User: The target is a polymer-forming cytoskeletal protein from Methanosarcinales, possibly just one domain of it, and the binder is an antibody Fv.

Target: METEYIKKHPASDTFIIKRRSFFDKDVILTGNVIVGAGSDFWGDLIVEGDIELGKGSIVKGSITAKNAIIGPNCNIGGNVKVTGNLVLLDGSDITGLAKAEGNMTIRPHVVARATECAGDIEIMGKTDIKSIRSGRKVIARRS

Starting design: VH: DVQLKQSGPGLVQPSQSLSITCTVSGFTYTNYNDHWVRQSPGKGLEWLGVIWSKGNTNYNAAFISRLTISKDNSKSQVFFKMNSLQANDTGIYYCGRRVFPRYYHYWGQGTSVTVSS VL: DIQMTQTTSSLSASLGDRVTISCRASQDSEFPVNWYQQKPDGTVKLLIYYDSVLASGVPSRFSGSGSGTDYSLTISNLEQEDIATYFCQQSDVDSLTFGGGTKLEIK

This is the structural model for those sequences.
């Protein structure tokens, strides 16, 4: 764990990862996580709590968390699996499966091989998703 | 729906204290904090301080000597108390709740406060 | 600390116009920018969070953009109800920093 790039905010049980940080191994954090923009992860990102992944970040592995917001134009090489709700912001690219036990919000220009959730999936605007599965309903909205 | 309702007096004598209560309803998230912000004619919107759901606080350094933010989770209430008010403390005071880490911010309706000389 | 600057304090436009309001942060940071609308009656609402994400219930004629230190709010097809003051805002984990505001008026 590199303390120079990761600070903990004790009042919120949150780890703050500085923008443009680089990690060549798995990152495992036992709280909530805010990832600064343009950060680069070569392994998996395993978060016990909620995660916000800063815009333009790259994760070559997979992300697991409770709830997640994947920032604009992020690139995920593996899967994104959350036990709660998942928000995929504009232009995110997920090579693998995006899965949520709750609801999923998918904003314009998101690319994913597959999205799956137990709840509702809301899709806003144009996306490129080859497989979409919902346990409830899929709601498509124009931009 | 989430609502933040503010109560408290609108007219305060110089050197007196201001107390405002913010009551929150319709809120179901567990990771949040509550902010107080004011708007005065010369300074626009000015952050005053924050209280986390567990009670930890942080204050704008300019106000730390006279501001106390507290809360009562059983009543879903957040309390704002500022001492030693002067004319330049006249303005509109808002409570706000942020759903951390999603950066959503819900606002109270505002409390207009006039400090008369 | 980061300062947010809105150099235009007042802006006049006609109904149906496209309006862009600018905001500059004094330095690049880890934290995204929000935009708020303050109506003449003092009511404040979140319009845009995370630089560009539309808040629930906000009309699609509003959009946000920007990165680094330069951010903007765009209102397409201006309507009478858009008369308001618009604030950009950035936060760290604890504190909030607001721009000075841009008052929008209809000609």

How does this design sit on the target?

Reply: The structures and binding outcomes here are all computed predictions, not measurements. HC and LC mark the binder's heavy and light chains, each numbered sequentially rather than by an antibody scheme.

In CDR-L1, LC D28 and E30 face target R19, and LC F31 rests on target I34. In CDR-L2, LC Y50 and V53 lie against target L89, while LC D51 pairs with target K55. CDR-L3 reaches target H9. HC F100 through Y103, in CDR-H3, cover the strands around target I34, E52 and I69, and CDR-H2 meets target A11 and S12.

User: What does the swap LC Y50->R do?

Reply: It brings a large predicted loss. The tyrosine hydrogen-bonds to the backbone of target L53 and leans on target P72 and L89. With arginine, the complex cannot be placed reliably, so its contacts are unknown. A flexible, charged side chain may be a poor substitute for a ring on this nonpolar patch.

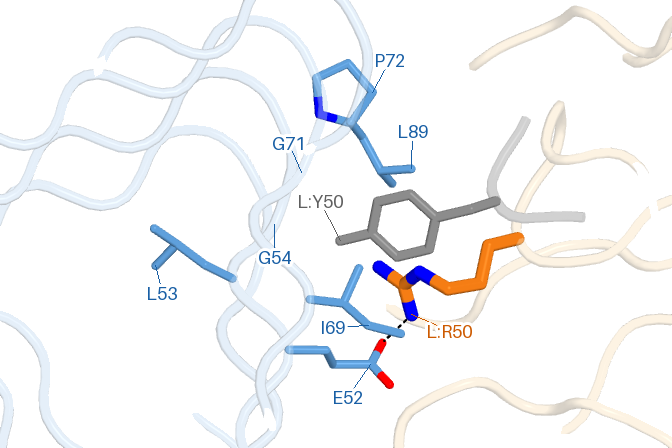
LC Y50->R near target L53, P72 and L89, with the old side chain gray, the new one orange and target residues blue. Dashes in these pictures mark polar contacts in a single prediction; the text goes by what most predictions agree on, which may be fewer bonds.

User: What about LC E30->L?

Reply: This step is a predicted loss. Glutamate lies along target K18, R19 and G36, whereas leucine settles against target R20, A37 and K55. Such a basic neighborhood plausibly prefers an acid.

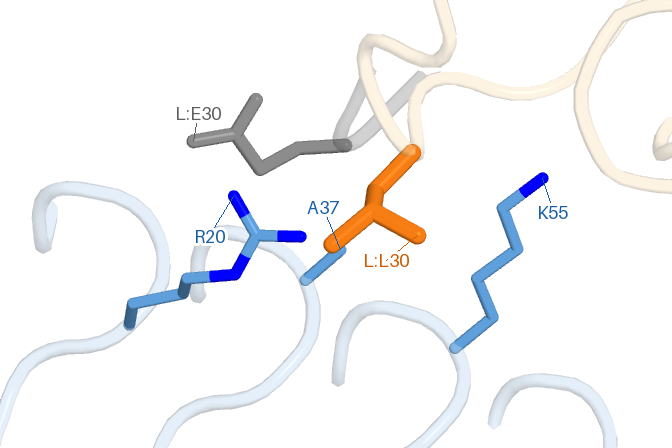
LC E30->L with target R20, A37 and K55, the old binder overlaid on the new pose.

User: And LC E30->I?

Reply: Again, a predicted loss. Isoleucine stays against target R19 and G36 but lets go of K18. Both hydrophobic replacements fall short despite different contacts, which suggests that the missing charge matters.

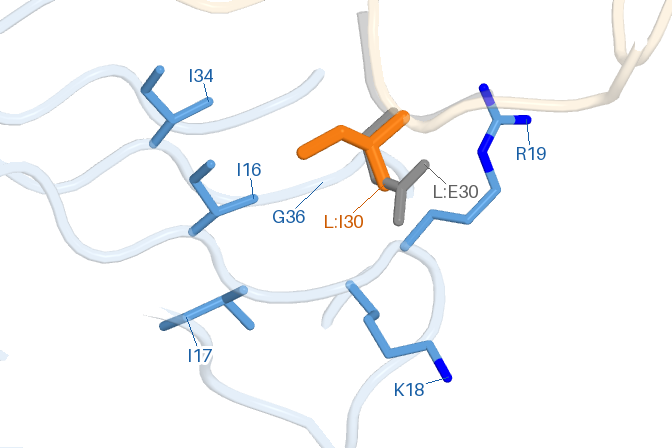
LC E30->I beside target K18, R19 and G36.

User: How does LC S29->D fare?

Reply: Predicted binding is about level, so the starting design remains the current lead. Either residue only grazes target R19. Nearby, LC E30 gains a salt bridge to target R20 and loses touch with K18, but the rearrangement yields no net benefit.

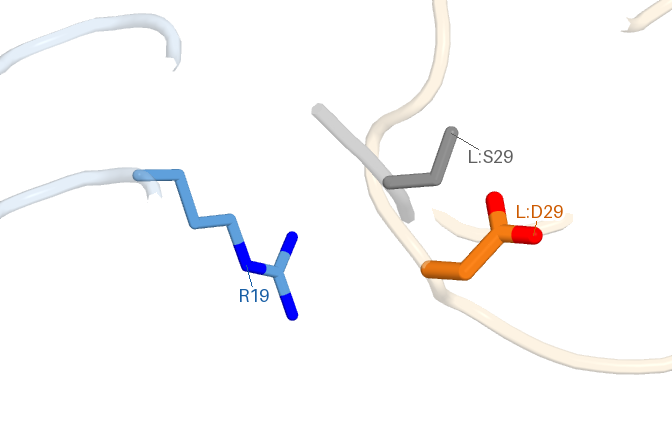
LC S29->D next to target R19.

User: What happens with LC D51->H?

Reply: A loss is predicted. Aspartate forms a salt bridge with target K55, while histidine finds no lasting partner. Being mostly neutral, histidine probably cannot replace that attraction to the lysine.

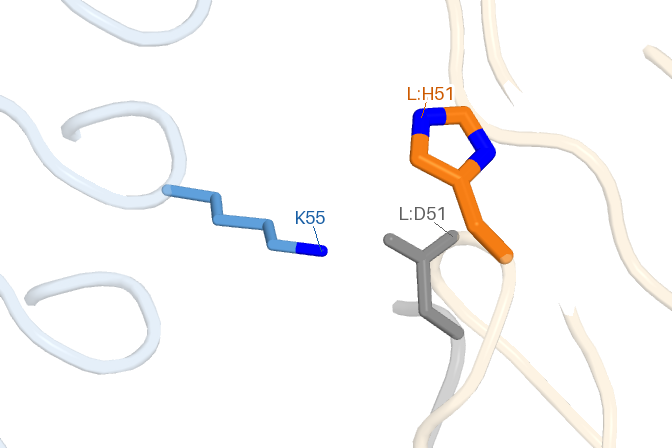
LC D51->H alongside target K55.

User: What comes of LC Y50->Q?

Reply: The predicted loss is large. Glutamine hydrogen-bonds to target E52 and still touches L89, but gives up the tyrosine's contacts with target P72 and the L53 backbone. A new polar bond apparently cannot make up for a broad ring.

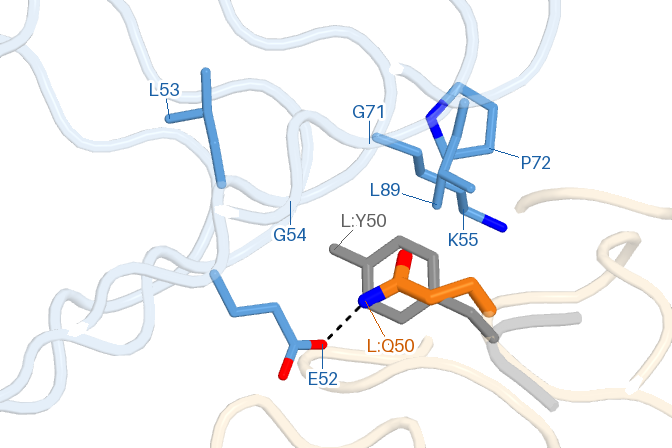
LC Y50->Q among target E52, L53, P72 and L89.

User: And LC V53->W, in the same loop?

Reply: That gives a predicted loss. Valine fits against target L89 and R107, while tryptophan meets target P72 and D90 instead. The indole may be too bulky for the valine's spot.

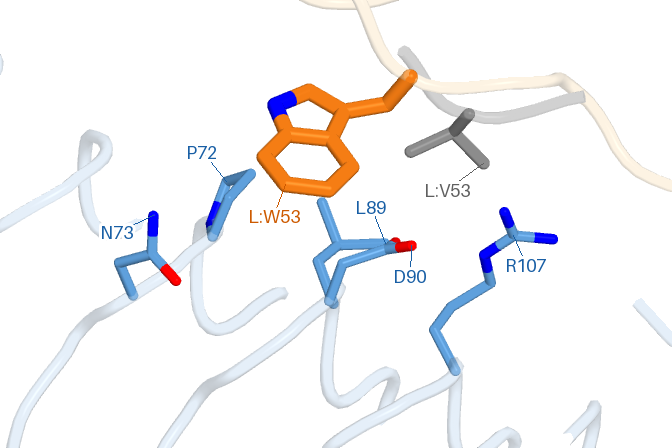
LC V53->W with target P72, L89, D90 and R107.

User: What about LC Y50->F?

Reply: This is a predicted gain, and it becomes the current lead. Without the hydroxyl, the bond to the target L53 backbone disappears, but the ring keeps target P72 and L89 and adds E52, G54, I69 and G71. LC Y49 also reaches target L89, and the LC L54 backbone bonds to target R107, although the contacts of HC R102 with target I69 and LC E30 with target R19 lapse. The ring seems to seat more fully with no hydroxyl to accommodate.

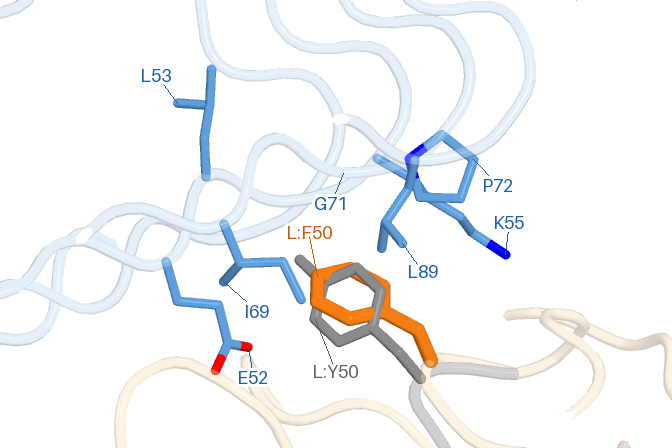
LC Y50->F among target E52, I69, G71, P72 and L89.

User: What does HC F100->W do on that background?

Reply: The prediction hardly moves, and the swap is not kept. In the current lead, this CDR-H3 phenylalanine touches target N32, I34 and D50. Tryptophan shifts to target N67, A68, I69 and N85, apparently trading one patch for a comparable one.

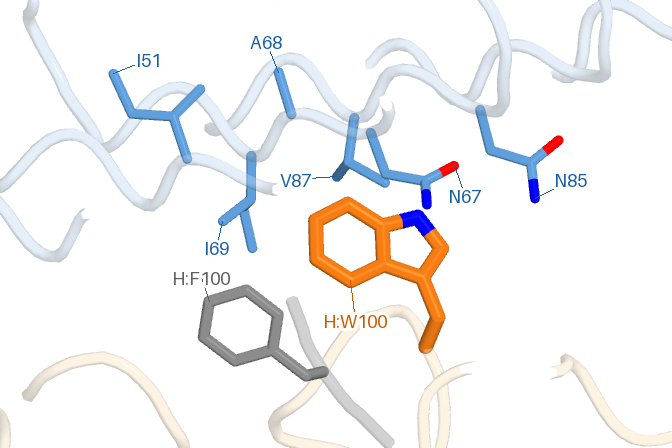
HC F100->W with target N67, A68, I69 and N85, the old binder overlaid on the new pose.

User: And HC F100->N?

Reply: Here there is a predicted loss. Asparagine leaves target N32 and I34 and only brushes D50, while HC N56 loses a hydrogen bond to the target A11 backbone. Since tryptophan is tolerated, this position probably benefits from a large ring.

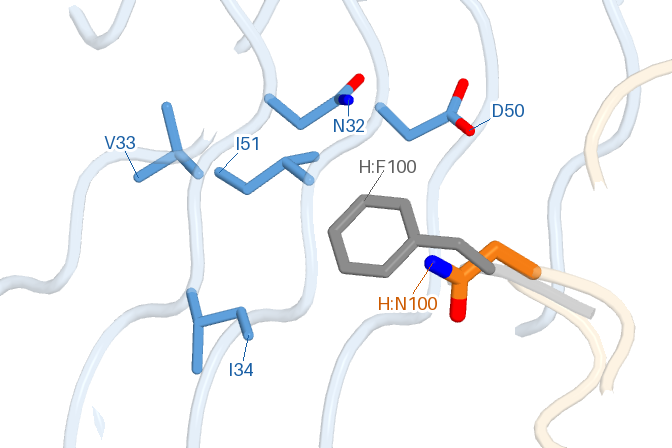
HC F100->N near target N32, I34 and D50.

User: How does LC L54->A turn out?

Reply: It is neutral in the prediction, so leucine stays. Both residues hydrogen-bond to target R107 through their backbone, which likely explains why shortening this CDR-L2 side chain matters little.

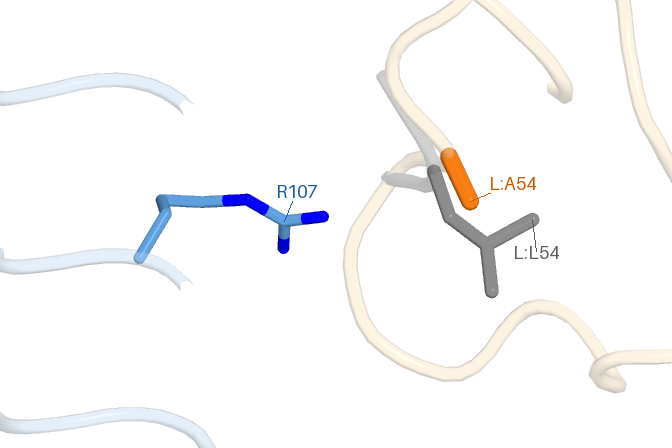
LC L54->A beside target R107.

User: What about HC W52->L?

Reply: The step yields a predicted gain and joins LC Y50->F in the current lead. In CDR-H2, tryptophan rests on target S12, whereas leucine just skims target A11. HC F100 also loses target N32 and I34, and HC P101 loses target D50. These thinner contacts do not explain the improvement.

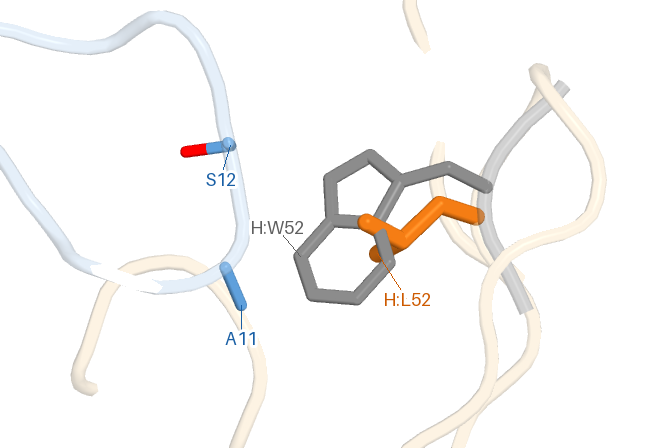
HC W52->L near target A11 and S12.

User: What follows from HC Y104->F?

Reply: Predicted binding is essentially unchanged, and tyrosine is retained. Neither ring at this CDR-H3 position holds a steady contact with the target, so the hydroxyl seems to contribute little.

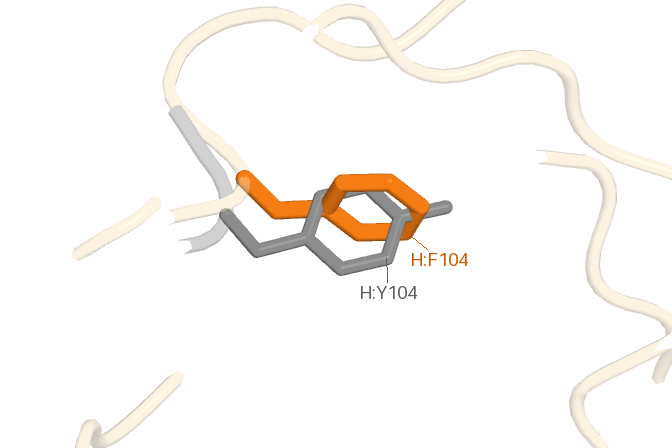
HC Y104->F, with no target residue near enough to draw.

User: And LC D51->Q?

Reply: A large predicted loss results. The salt bridge to target K55 goes, glutamine makes no stable contact in its place, and the LC L54 backbone bond to target R107 is lost too. Together with the histidine result, this points to a need for negative charge here.

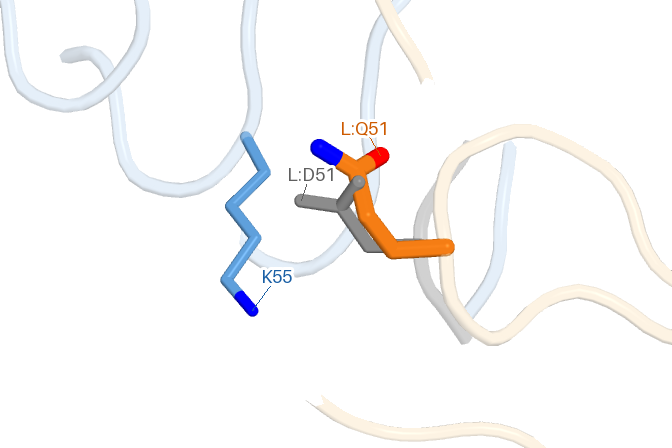
LC D51->Q alongside target K55.

User: What does LC D92->T change?

Reply: It shows neither a predicted gain nor a loss, so it is not carried forward. This CDR-L3 aspartate has only a glancing contact with target H9, and threonine has no steady one. There appears to be little at stake in this pose.

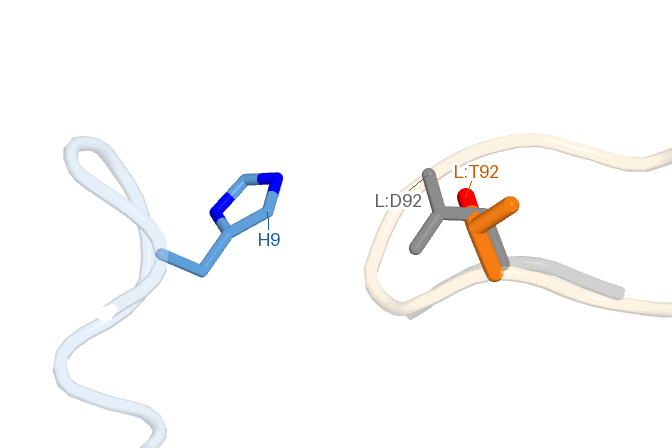
LC D92->T next to target H9.

User: How does HC R102->G fare?

Reply: It produces a predicted gain and enters the current lead. By this step, the arginine has no persistent target contact. Glycine restores the backbone hydrogen bond to target E52 seen in the starting design, and HC P101 settles onto target D50 and E52, although HC F100 leaves target D50 and LC Y49 leaves target L89. Glycine's small size and flexibility may let CDR-H3 approach the strand more closely.

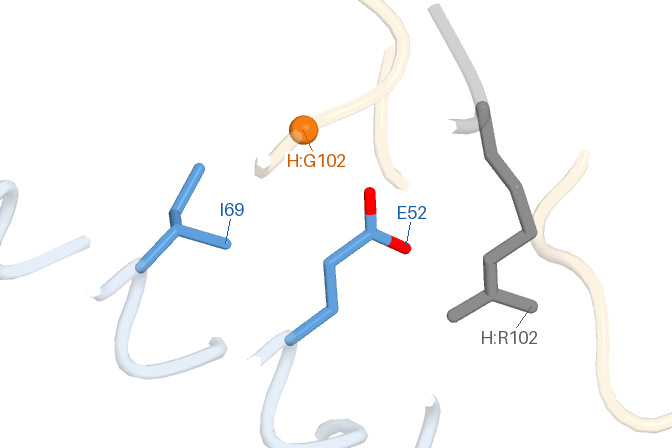
HC R102->G with target E52 and I69, the old binder overlaid on the new pose.

User: What about LC F50->I?

Reply: That is a predicted loss, so phenylalanine stays. The ring spans target G54, I69, G71, P72 and L89, while isoleucine reaches only P72. LC V53 also comes away from target L89 and R107. Hydrophobicity alone seems insufficient without the flat, broad shape.

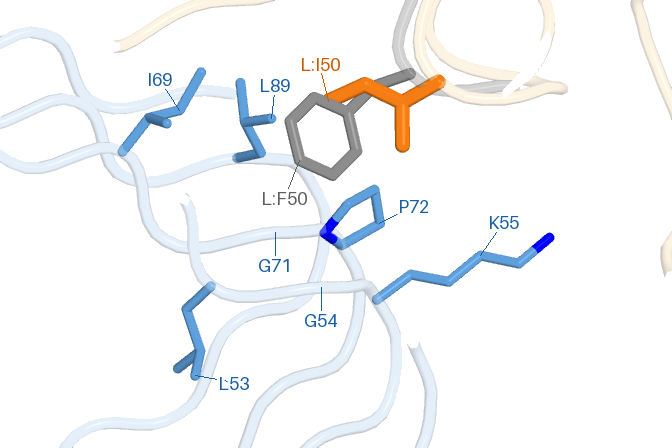
LC F50->I among target G54, I69, G71, P72 and L89.

User: Which design comes out best overall?

Reply: The one carrying LC Y50->F + HC W52->L + HC R102->G. It shows a large predicted gain over the start, with a confidently modelled interface.

Final design: VH: DVQLKQSGPGLVQPSQSLSITCTVSGFTYTNYNDHWVRQSPGKGLEWLGVILSKGNTNYNAAFISRLTISKDNSKSQVFFKMNSLQANDTGIYYCGRRVFPGYYHYWGQGTSVTVSS VL: DIQMTQTTSSLSASLGDRVTISCRASQDSEFPVNWYQQKPDGTVKLLIYFDSVLASGVPSRFSGSGSGTDYSLTISNLEQEDIATYFCQQSDVDSLTFGGGTKLEIK

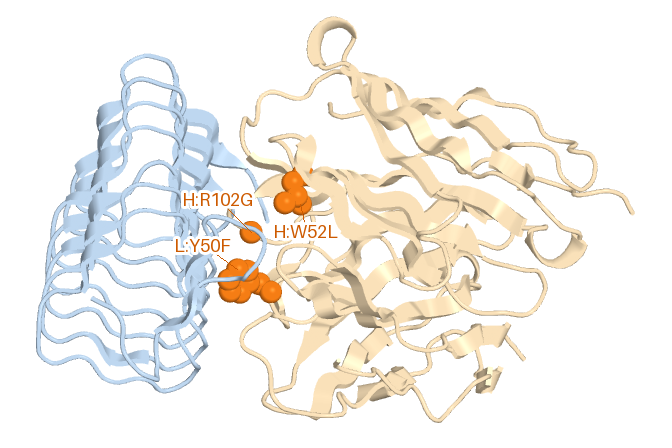
The whole final complex, with the target pale blue, the binder pale orange and side chains that differ from the start as orange spheres.

User: So what does this target want from a binder?

Reply: The predictions are most demanding in CDR-L2. They favor phenylalanine at LC 50, covering the target patch around I69, P72 and L89, and aspartate at LC 51, paired with target K55. They also prefer a compact valine at LC 53 against target L89 and R107, and glutamate at LC 30 beside the target's basic K18 and R19 loop.

On the heavy chain, they favor an aromatic at HC 100, glycine at HC 102 and, for unclear reasons, leucine over tryptophan at HC 52. In the final model, the HC G102 backbone and HC Y103 both bond to target E52, with HC P101 packed alongside. Further polar links join HC N31 to target D50, HC K54 to target D13, and LC D92 and D94 to target H9, though no swap establishes their worth.

The predictions argue against removing the ring at LC 50 or HC 100, neutralizing LC 51, making LC 30 hydrophobic or putting a bulky residue at LC 53.